# Antibody Fv designs against a VapC ribonuclease

The target is a VapC toxin family PIN domain ribonuclease from Phreatobacter.

Target sequence: MDAIDTNILVRIIIRDDEDMYRRAAAALSQGPVLVPTTVLLEAEWVLRGRYGLDRDAIADSLTAFLGLPQVETQTPDAIHSALKLMRAGIDFADALHLSTAAPARRFVTLDVPLARRAQRLATPTPVSLA

Starting Fv, numbered sequentially along each chain: VH: EVQLQESGPSLVKPSQTLSLTCSVTGVLVKDHKWNWIRKFPGNKFEYMGYILPIGYTVYNPSLKSRISFTRDTSKNQFYLKLNSVTTEDTATYYCAIGTLVIWGAGTTVTVSS VL: DVVMTQSPVSLPVSLGDQASISCRSSQSLDDPLMEISVHWFLQKPGQSPKLLIYKVSNRASGVPDRFSGSGSGTDFTFKISRVEAEDLGVYFCFQGNKFPYTFGGGTKLEIK

Structure prediction before any mutation:
Amino acid sequence: MDAIDTNILVRIIIRDDEDMYRRAAAALSQGPVLVPTTVLLEAEWVLRGRYGLDRDAIADSLTAFLGLPQVETQTPDAIHSALKLMRAGIDFADALHLSTAAPARRFVTLDVPLARRAQRLATPTPVSLA
Amino acid sequence: EVQLQESGPSLVKPSQTLSLTCSVTGVLVKDHKWNWIRKFPGNKFEYMGYILPIGYTVYNPSLKSRISFTRDTSKNQFYLKLNSVTTEDTATYYCAIGTLVIWGAGTTVTVSS
Amino acid sequence: DVVMTQSPVSLPVSLGDQASISCRSSQSLDDPLMEISVHWFLQKPGQSPKLLIYKVSNRASGVPDRFSGSGSGTDFTFKISRVEAEDLGVYFCFQGNKFPYTFGGGTKLEIK
């Protein structure tokens, strides 16, 4: 099983460069592929900053890509939780942190706005302001 | 061979909605990223936004909520609507594919009373 | 928004001369993950823009090798090694790195 990088993922979602799209699609057609969690984080940043997608468009695009039958992730339940938190207004990086911290007793932060929003949303890991 | 052709009114009154069509041959509209660009008098281009292959739209913030794009995959066309136009919207409007590889011929729209 | 400042505004040349056009972005377009998407277009009167150079330095299909591009960071250059009559018109740079995407103000290449 191969792992794929951010560029492959973004080329499939955007299809702005046909040659790069065909090469990315060929990589996906050869069997199951793994999307590392850090690639999802990078992809959100690229889609937001470089391509101007808003929160819902990014969440839906990542969900659609991850729904492809050959695409696997390291922690599918955590990623599903992170996308749900993102749609609810939490930045994706923070949503991933909170969702991949689920075995921890609590998530400690200096970020007051994050702590307030996470508490109102009943996140999977309790959030404490340091 | 990919070809794009813009069509719509050449004259629109202020406060009305400008509606333009891009007709596509050679590829399927559902499979590609599609762009709208306009050129003002004086050689000033503005990138207006695009439609993704999955159908989501992305708009230049300068156009705020005045603009919308749609597509009709059965007619192989995509569309621009620009609400509440003023004389400052007078421009030549272009559609383009992907990374602006191929452009339509352009259609000039004048906004005047 | 990224401002693309293009110079000169007008470039008078004799046929056979080298021509050089500069485009400067208001912020770096370097990207550790994705390529730089600076493109160069030529628009002749009554025609739509034609892509000449894409992603800084790649010639579009059918574009002669007298056309070239280079650059990184904030500084991008387009060159014609030997100007021919068919090259006259207005040249535009474009950045596709940071949404909303933006164009330079244009450079008119014209005969002295």

All structures and binding changes described here came from a computational model's assessment of predicted interfaces, not from measurement.

## Leucine in place of VH Asp31, isoleucine in place of VH Lys33, glutamate in place of VL Met34

This mutant ranked worse than the starting design, which remained the current lead. Both VH swaps preserved their contacts, with the target's Arg15 backbone and Asp16 respectively. In CDR-L1, methionine had rested against target Asn7, Val10, Val46 and Arg50. Glutamate formed salt bridges with target Arg11 and Arg50 but left both valines, while VL Glu35 lost its own bridge to Arg11. The new charge may have been poor compensation for nonpolar packing.

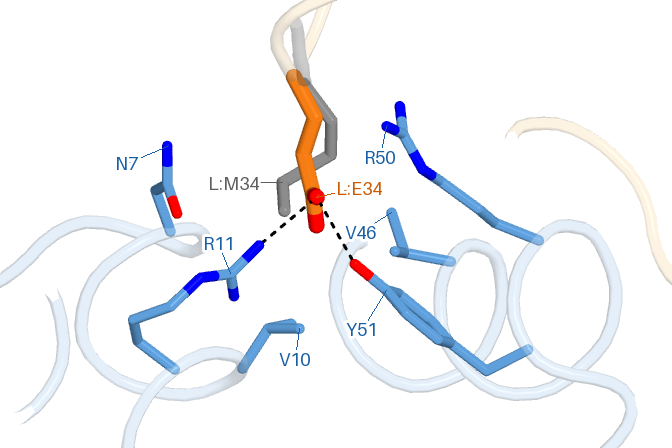
Glutamate (orange) in place of VL Met34 (gray), with target residues in blue, including Val10, Arg11, Val46 and Arg50. Here and below, any dashes link polar atoms that lie close in one sampled model; the text follows the consensus of the predictions, so the two can differ.

## Isoleucine in place of VH Pro53, glycine in place of VL Ser37, serine in place of VL Phe99

Predicted binding was weaker. In CDR-H2, isoleucine lay against target Arg15, whereas proline had touched Ile14. Glycine could not reproduce serine's hydrogen bond to target Arg50, and VL Ser99 only grazed target Tyr51 and Gly52, which the phenyl ring had covered. Any of these losses could have contributed.

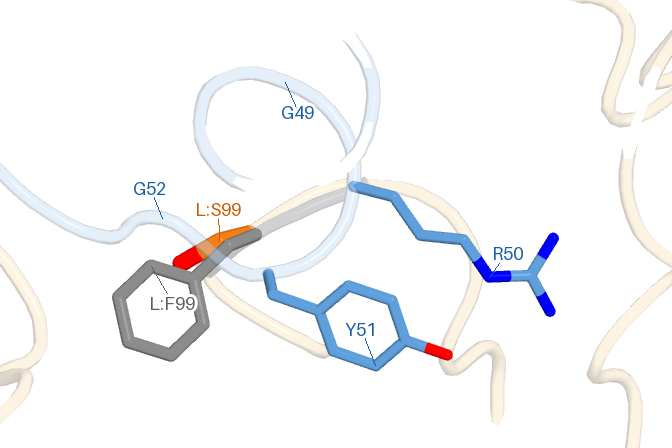
Serine in place of VL Phe99, beside target Gly49, Arg50, Tyr51 and Gly52.

## Glutamine in place of VL Phe99

On its own, this CDR-L3 swap scored far below the current lead. Glutamine still touched target Tyr51 and hydrogen-bonded to its backbone, but no longer covered Gly52. Glycine leaves the backbone exposed for a flat ring to lie on, and a flexible amide was probably a poor substitute.

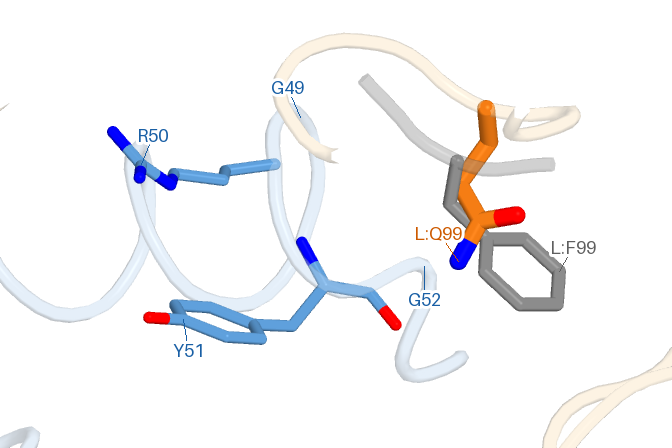
Glutamine in place of VL Phe99, with target residues Gly49 through Gly52.

## Threonine in place of VH Tyr50, threonine in place of VH Tyr56, tryptophan in place of VL Phe99

The ranking hardly moved, and the current lead stayed. The threonines gave up hydrogen bonds to the target's Tyr51 backbone and Asp60, respectively. Tryptophan kept the packing on target Tyr51 and Gly52 and added a backbone hydrogen bond with Gly49. Either the tyrosines contributed little or the larger ring offset their loss.

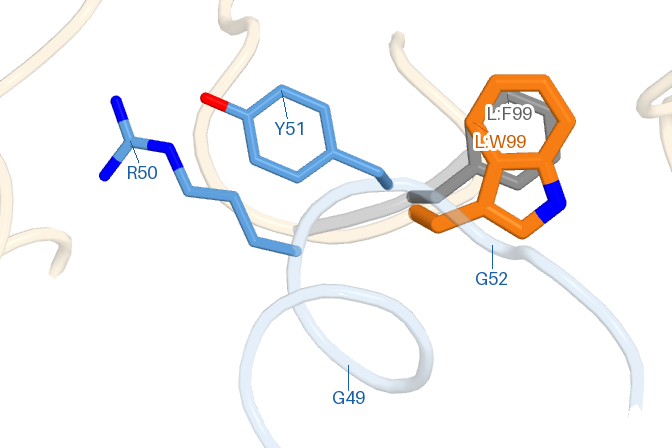
Tryptophan in place of VL Phe99, near target Gly49, Tyr51 and Gly52.

## Leucine in place of VH Val58, glutamate in place of VL Ser37, tryptophan in place of VL Tyr101

By the model, this mutant was far less likely to bind. Leucine met target Gly52 and Leu53 as valine had, glutamate bridged target Arg11 and Arg50, and tryptophan retained a hydrogen bond to the Arg50 backbone. Elsewhere, VH contacts with target Ile14 and Arg15 disappeared. The bulkier residues may have shifted the fit, but the contacts did not clearly explain so large a drop.

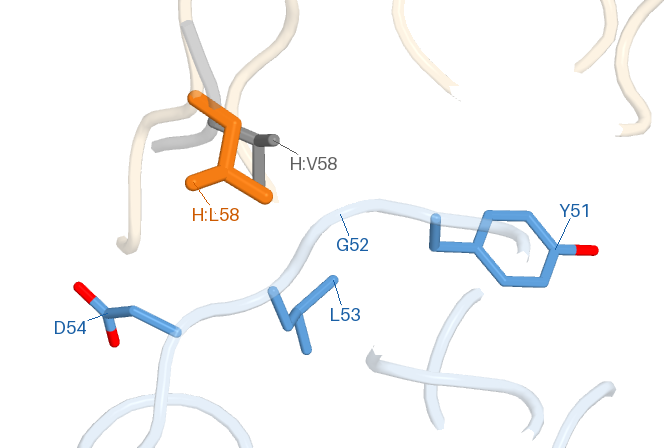
Leucine in place of VH Val58, beside target Gly52 and Leu53.

## Phenylalanine in place of VH Tyr50, valine in place of VL Leu33, tyrosine in place of VL Asn97

These swaps scored about level with the current lead and were not kept. Phenylalanine traded the hydroxyl's hydrogen bond for packing against target Tyr51 and Leu53. Valine stayed on target Glu42, exchanging Trp45 for Thr6 and Val46, while VL position 97 remained peripheral. VH Tyr50's hydrogen bond again looked dispensable.

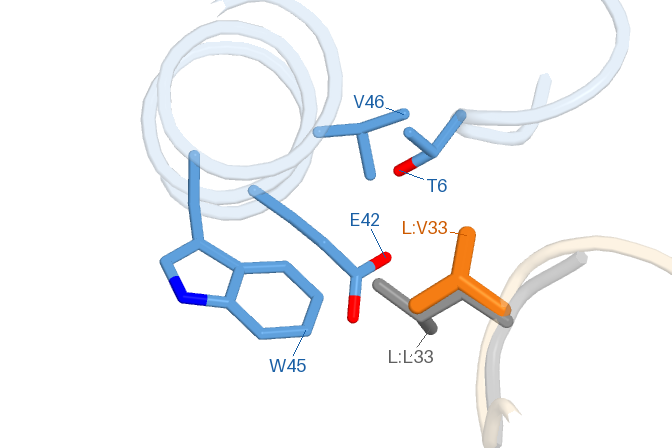
Valine in place of VL Leu33, among target Thr6, Glu42, Trp45 and Val46.

## Valine in place of VH Thr99, valine in place of VL Glu35, leucine in place of VL Tyr101

The predicted effect was strongly negative. The model could not place this Fv reliably, so its contacts were unknown. Previously, VH Thr99 in CDR-H3 had met target Asp16, VL Glu35 had paired with Arg11, and VL Tyr101 had bonded to the Arg50 backbone. Putting hydrocarbons against so polar a surface was plausibly costly.

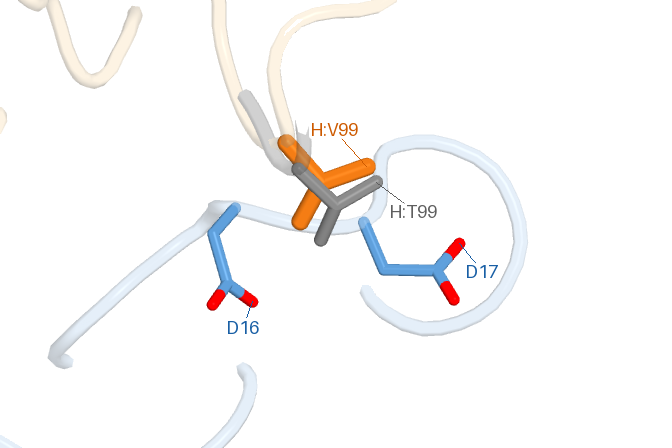
Valine in place of VH Thr99, with target Asp16 and Asp17.

## Arginine in place of VL Leu33, threonine in place of VL Met34, tyrosine in place of VL Lys98

This combination ranked far worse. Arginine lay against target Glu42 and Trp45, like leucine, without gaining a salt bridge, and VL position 98 stayed at the margin. The shorter threonine touched target Val46 and Arg50 but missed Asn7 and Val10. As with glutamate earlier, losing methionine's nonpolar reach may have mattered.

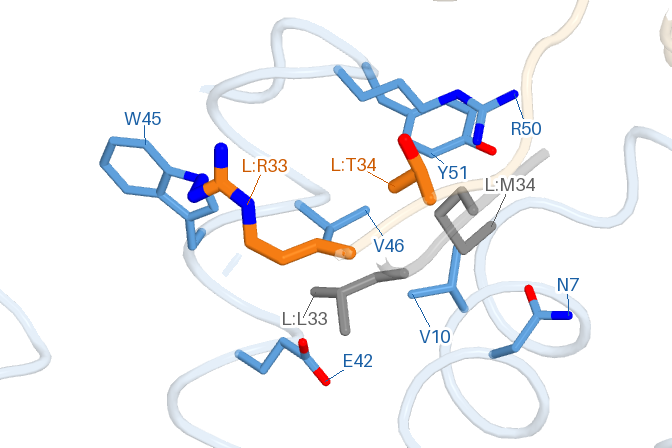
Threonine in place of VL Met34 and arginine in place of VL Leu33, near target Val10, Glu42, Trp45, Val46 and Arg50.

## Lysine in place of VH Leu52, leucine in place of VL Phe99, leucine in place of VL Tyr101

Predicted binding was much weaker, and no dependable pose emerged. VH Leu52 had nestled against target Ile14 and Leu53, a hydrophobic spot likely to resist a charge. The VL swaps also removed two aromatic rings that had engaged target Arg50 through Gly52, so lysine could not be singled out.

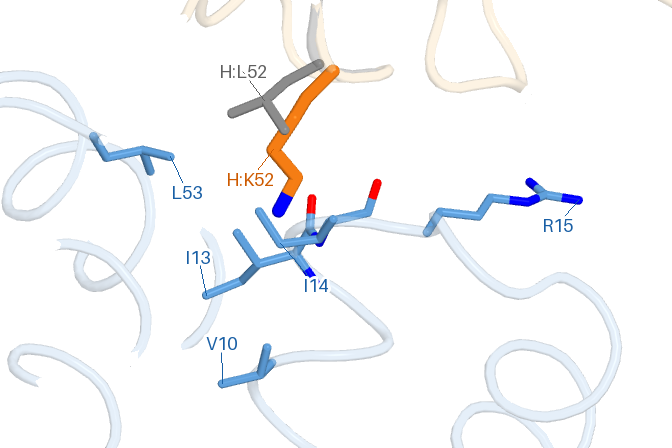
Lysine in place of VH Leu52, overlaid on the earlier design's pose near target Ile14 and Leu53.

## Serine in place of VH Asp31, lysine in place of VL Asp31, histidine in place of VL Ser37

The mutant scored well below the current lead. Serine lost the backbone hydrogen bond to target Arg15. Lysine removed a salt bridge with target Arg50 and put a positive charge in the loop facing that arginine, a likely penalty. Histidine preserved the hydrogen bond to Arg50, although VL Met34 slipped off target Asn7 and Val10.

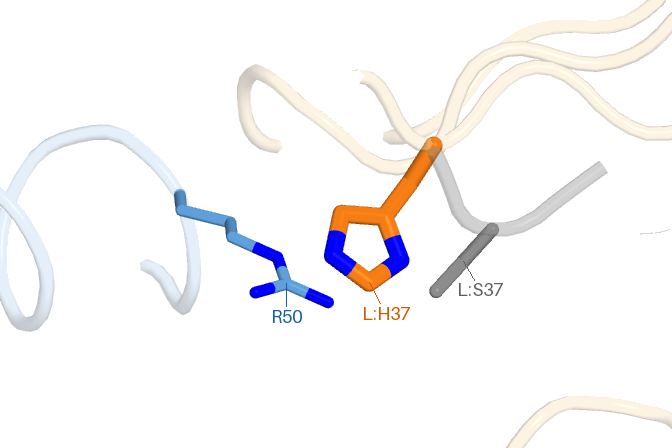
Histidine in place of VL Ser37, next to target Arg50.

## Isoleucine in place of VL Gly96, tyrosine in place of VL Phe99, lysine in place of VL Tyr101

These CDR-L3 swaps had a large negative predicted effect. Isoleucine gained a backbone hydrogen bond to target Arg50, and tyrosine maintained the packing on Tyr51 and Gly52. Lysine, however, made no lasting target contact. Losing the ring at VL 101, or crowding the former glycine site, may have unsettled the loop.

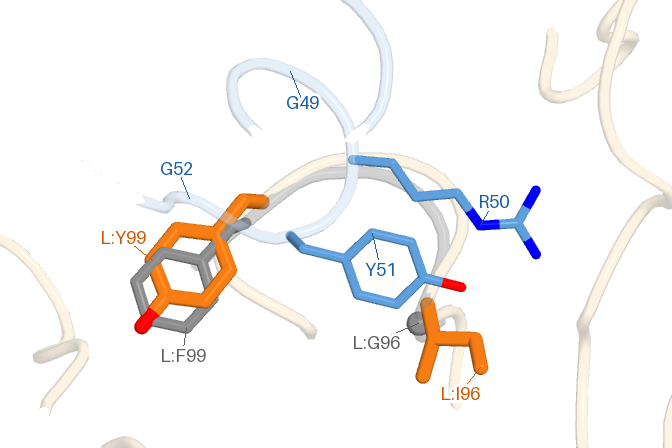
Tyrosine in place of VL Phe99 and isoleucine in place of VL Gly96, along target Gly49 through Gly52.

## Arginine in place of VH Tyr56

This single swap ranked far better and became the current lead. Tyrosine had rested on target Ala57 and Asp60, hydrogen-bonding to the latter. Arginine kept that packing, extended it to Asp56 and formed a salt bridge with Asp60. Its long, positive side chain probably suited this acidic helix better than neutral tyrosine or threonine.

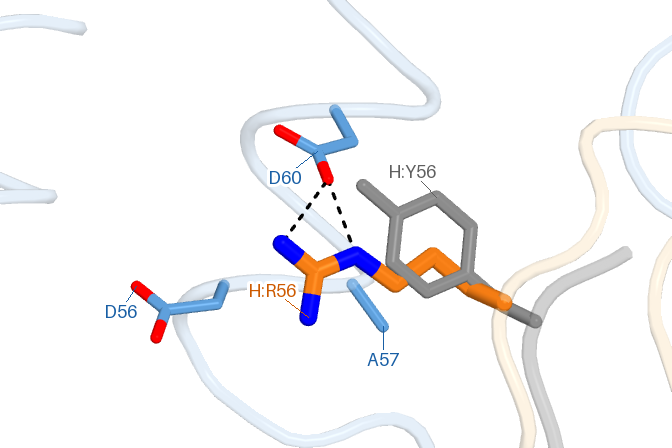
Arginine in place of VH Tyr56, against target Asp56, Ala57 and Asp60.

## Leucine in place of VH Lys33, histidine in place of VH Thr99, aspartate in place of VL Glu35

Predicted binding was stronger still, and all three swaps joined VH Arg56 in the current lead. Leucine packed against target Ile14, whereas lysine had touched Asp16. Histidine kept the backbone hydrogen bond with target Asp16 and reached Asp17. Aspartate bridged both target Arg11 and Arg50, where glutamate had bridged only Arg11. Each could have helped, but none was tested alone, and the gain came despite VL Tyr101 losing its hydrogen bond.

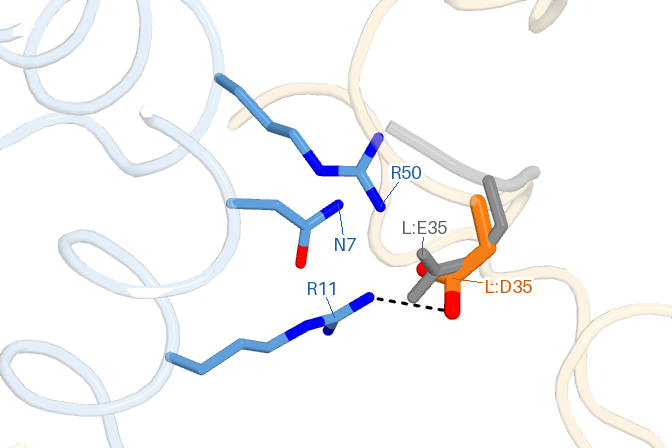
Aspartate in place of VL Glu35, with target Asn7, Arg11 and Arg50.

## Asparagine in place of VH His32, phenylalanine in place of VH Pro53, glutamine in place of VH His99

This mutant scored below the current lead and was set aside. Asparagine remained peripheral, and glutamine reproduced histidine's contacts with target Asp16 and Asp17. Phenylalanine, like isoleucine before it, left target Ile14 for Arg15, while VH Ile54 and VH Arg56 lost packing on target Asp60. Proline may have helped hold CDR-H2 in a useful shape.

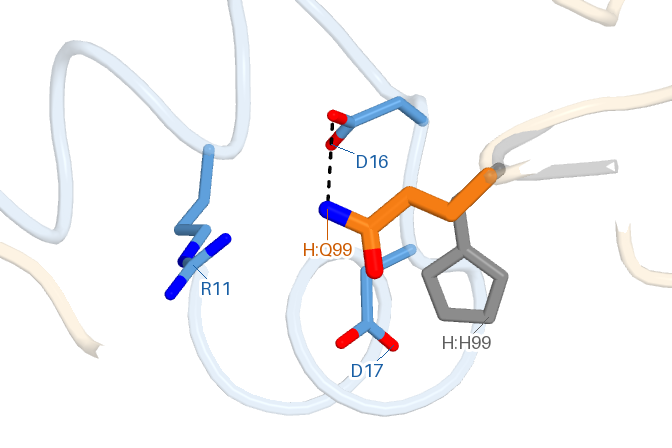
Glutamine in place of VH His99, near target Arg11, Asp16 and Asp17.

## The resulting design

The best design carried VH Leu33, VH Arg56, VH His99 and VL Asp35. It ranked far better than the start, with a confidently predicted interface.

Final sequences: VH: EVQLQESGPSLVKPSQTLSLTCSVTGVLVKDHLWNWIRKFPGNKFEYMGYILPIGRTVYNPSLKSRISFTRDTSKNQFYLKLNSVTTEDTATYYCAIGHLVIWGAGTTVTVSS VL: DVVMTQSPVSLPVSLGDQASISCRSSQSLDDPLMDISVHWFLQKPGQSPKLLIYKVSNRASGVPDRFSGSGSGTDFTFKISRVEAEDLGVYFCFQGNKFPYTFGGGTKLEIK

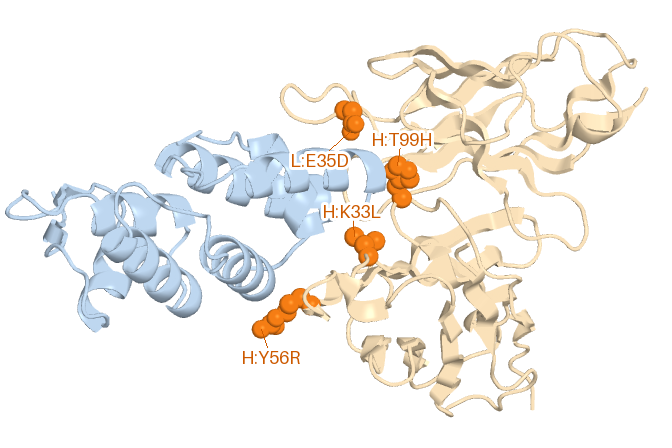
The final complex, with the target in pale blue, the Fv in pale orange and side chains differing from the start as orange spheres.

## What this target wants from a binder

The predictions most clearly favored arginine at VH 56, facing target Asp56 and Asp60, and an aromatic ring at VL 99, covering target Tyr51 and Gly52. Both rested on single swaps.

Grouped swaps gave more tentative support to acidic residues at VL 31 and VL 35 for target Arg50 and Arg11, with VL Met34 packing on target Val10. They also favored VH Leu33, VH Leu52 and VH Pro53 around target Ile14, and a polar residue such as histidine at VH 99 beside target Asp16 and Asp17.

The predictions argued against glutamine at VL 99 and, less directly, against polar residues at VL 34 or lysine at VH 52 or VL 31. Every mutant replacing VL Ser37 or VL Tyr101 also ranked worse, though always with other swaps present. Extra salt bridges alone did not ensure stronger predicted binding, and charge appeared to work best where the surrounding packing survived.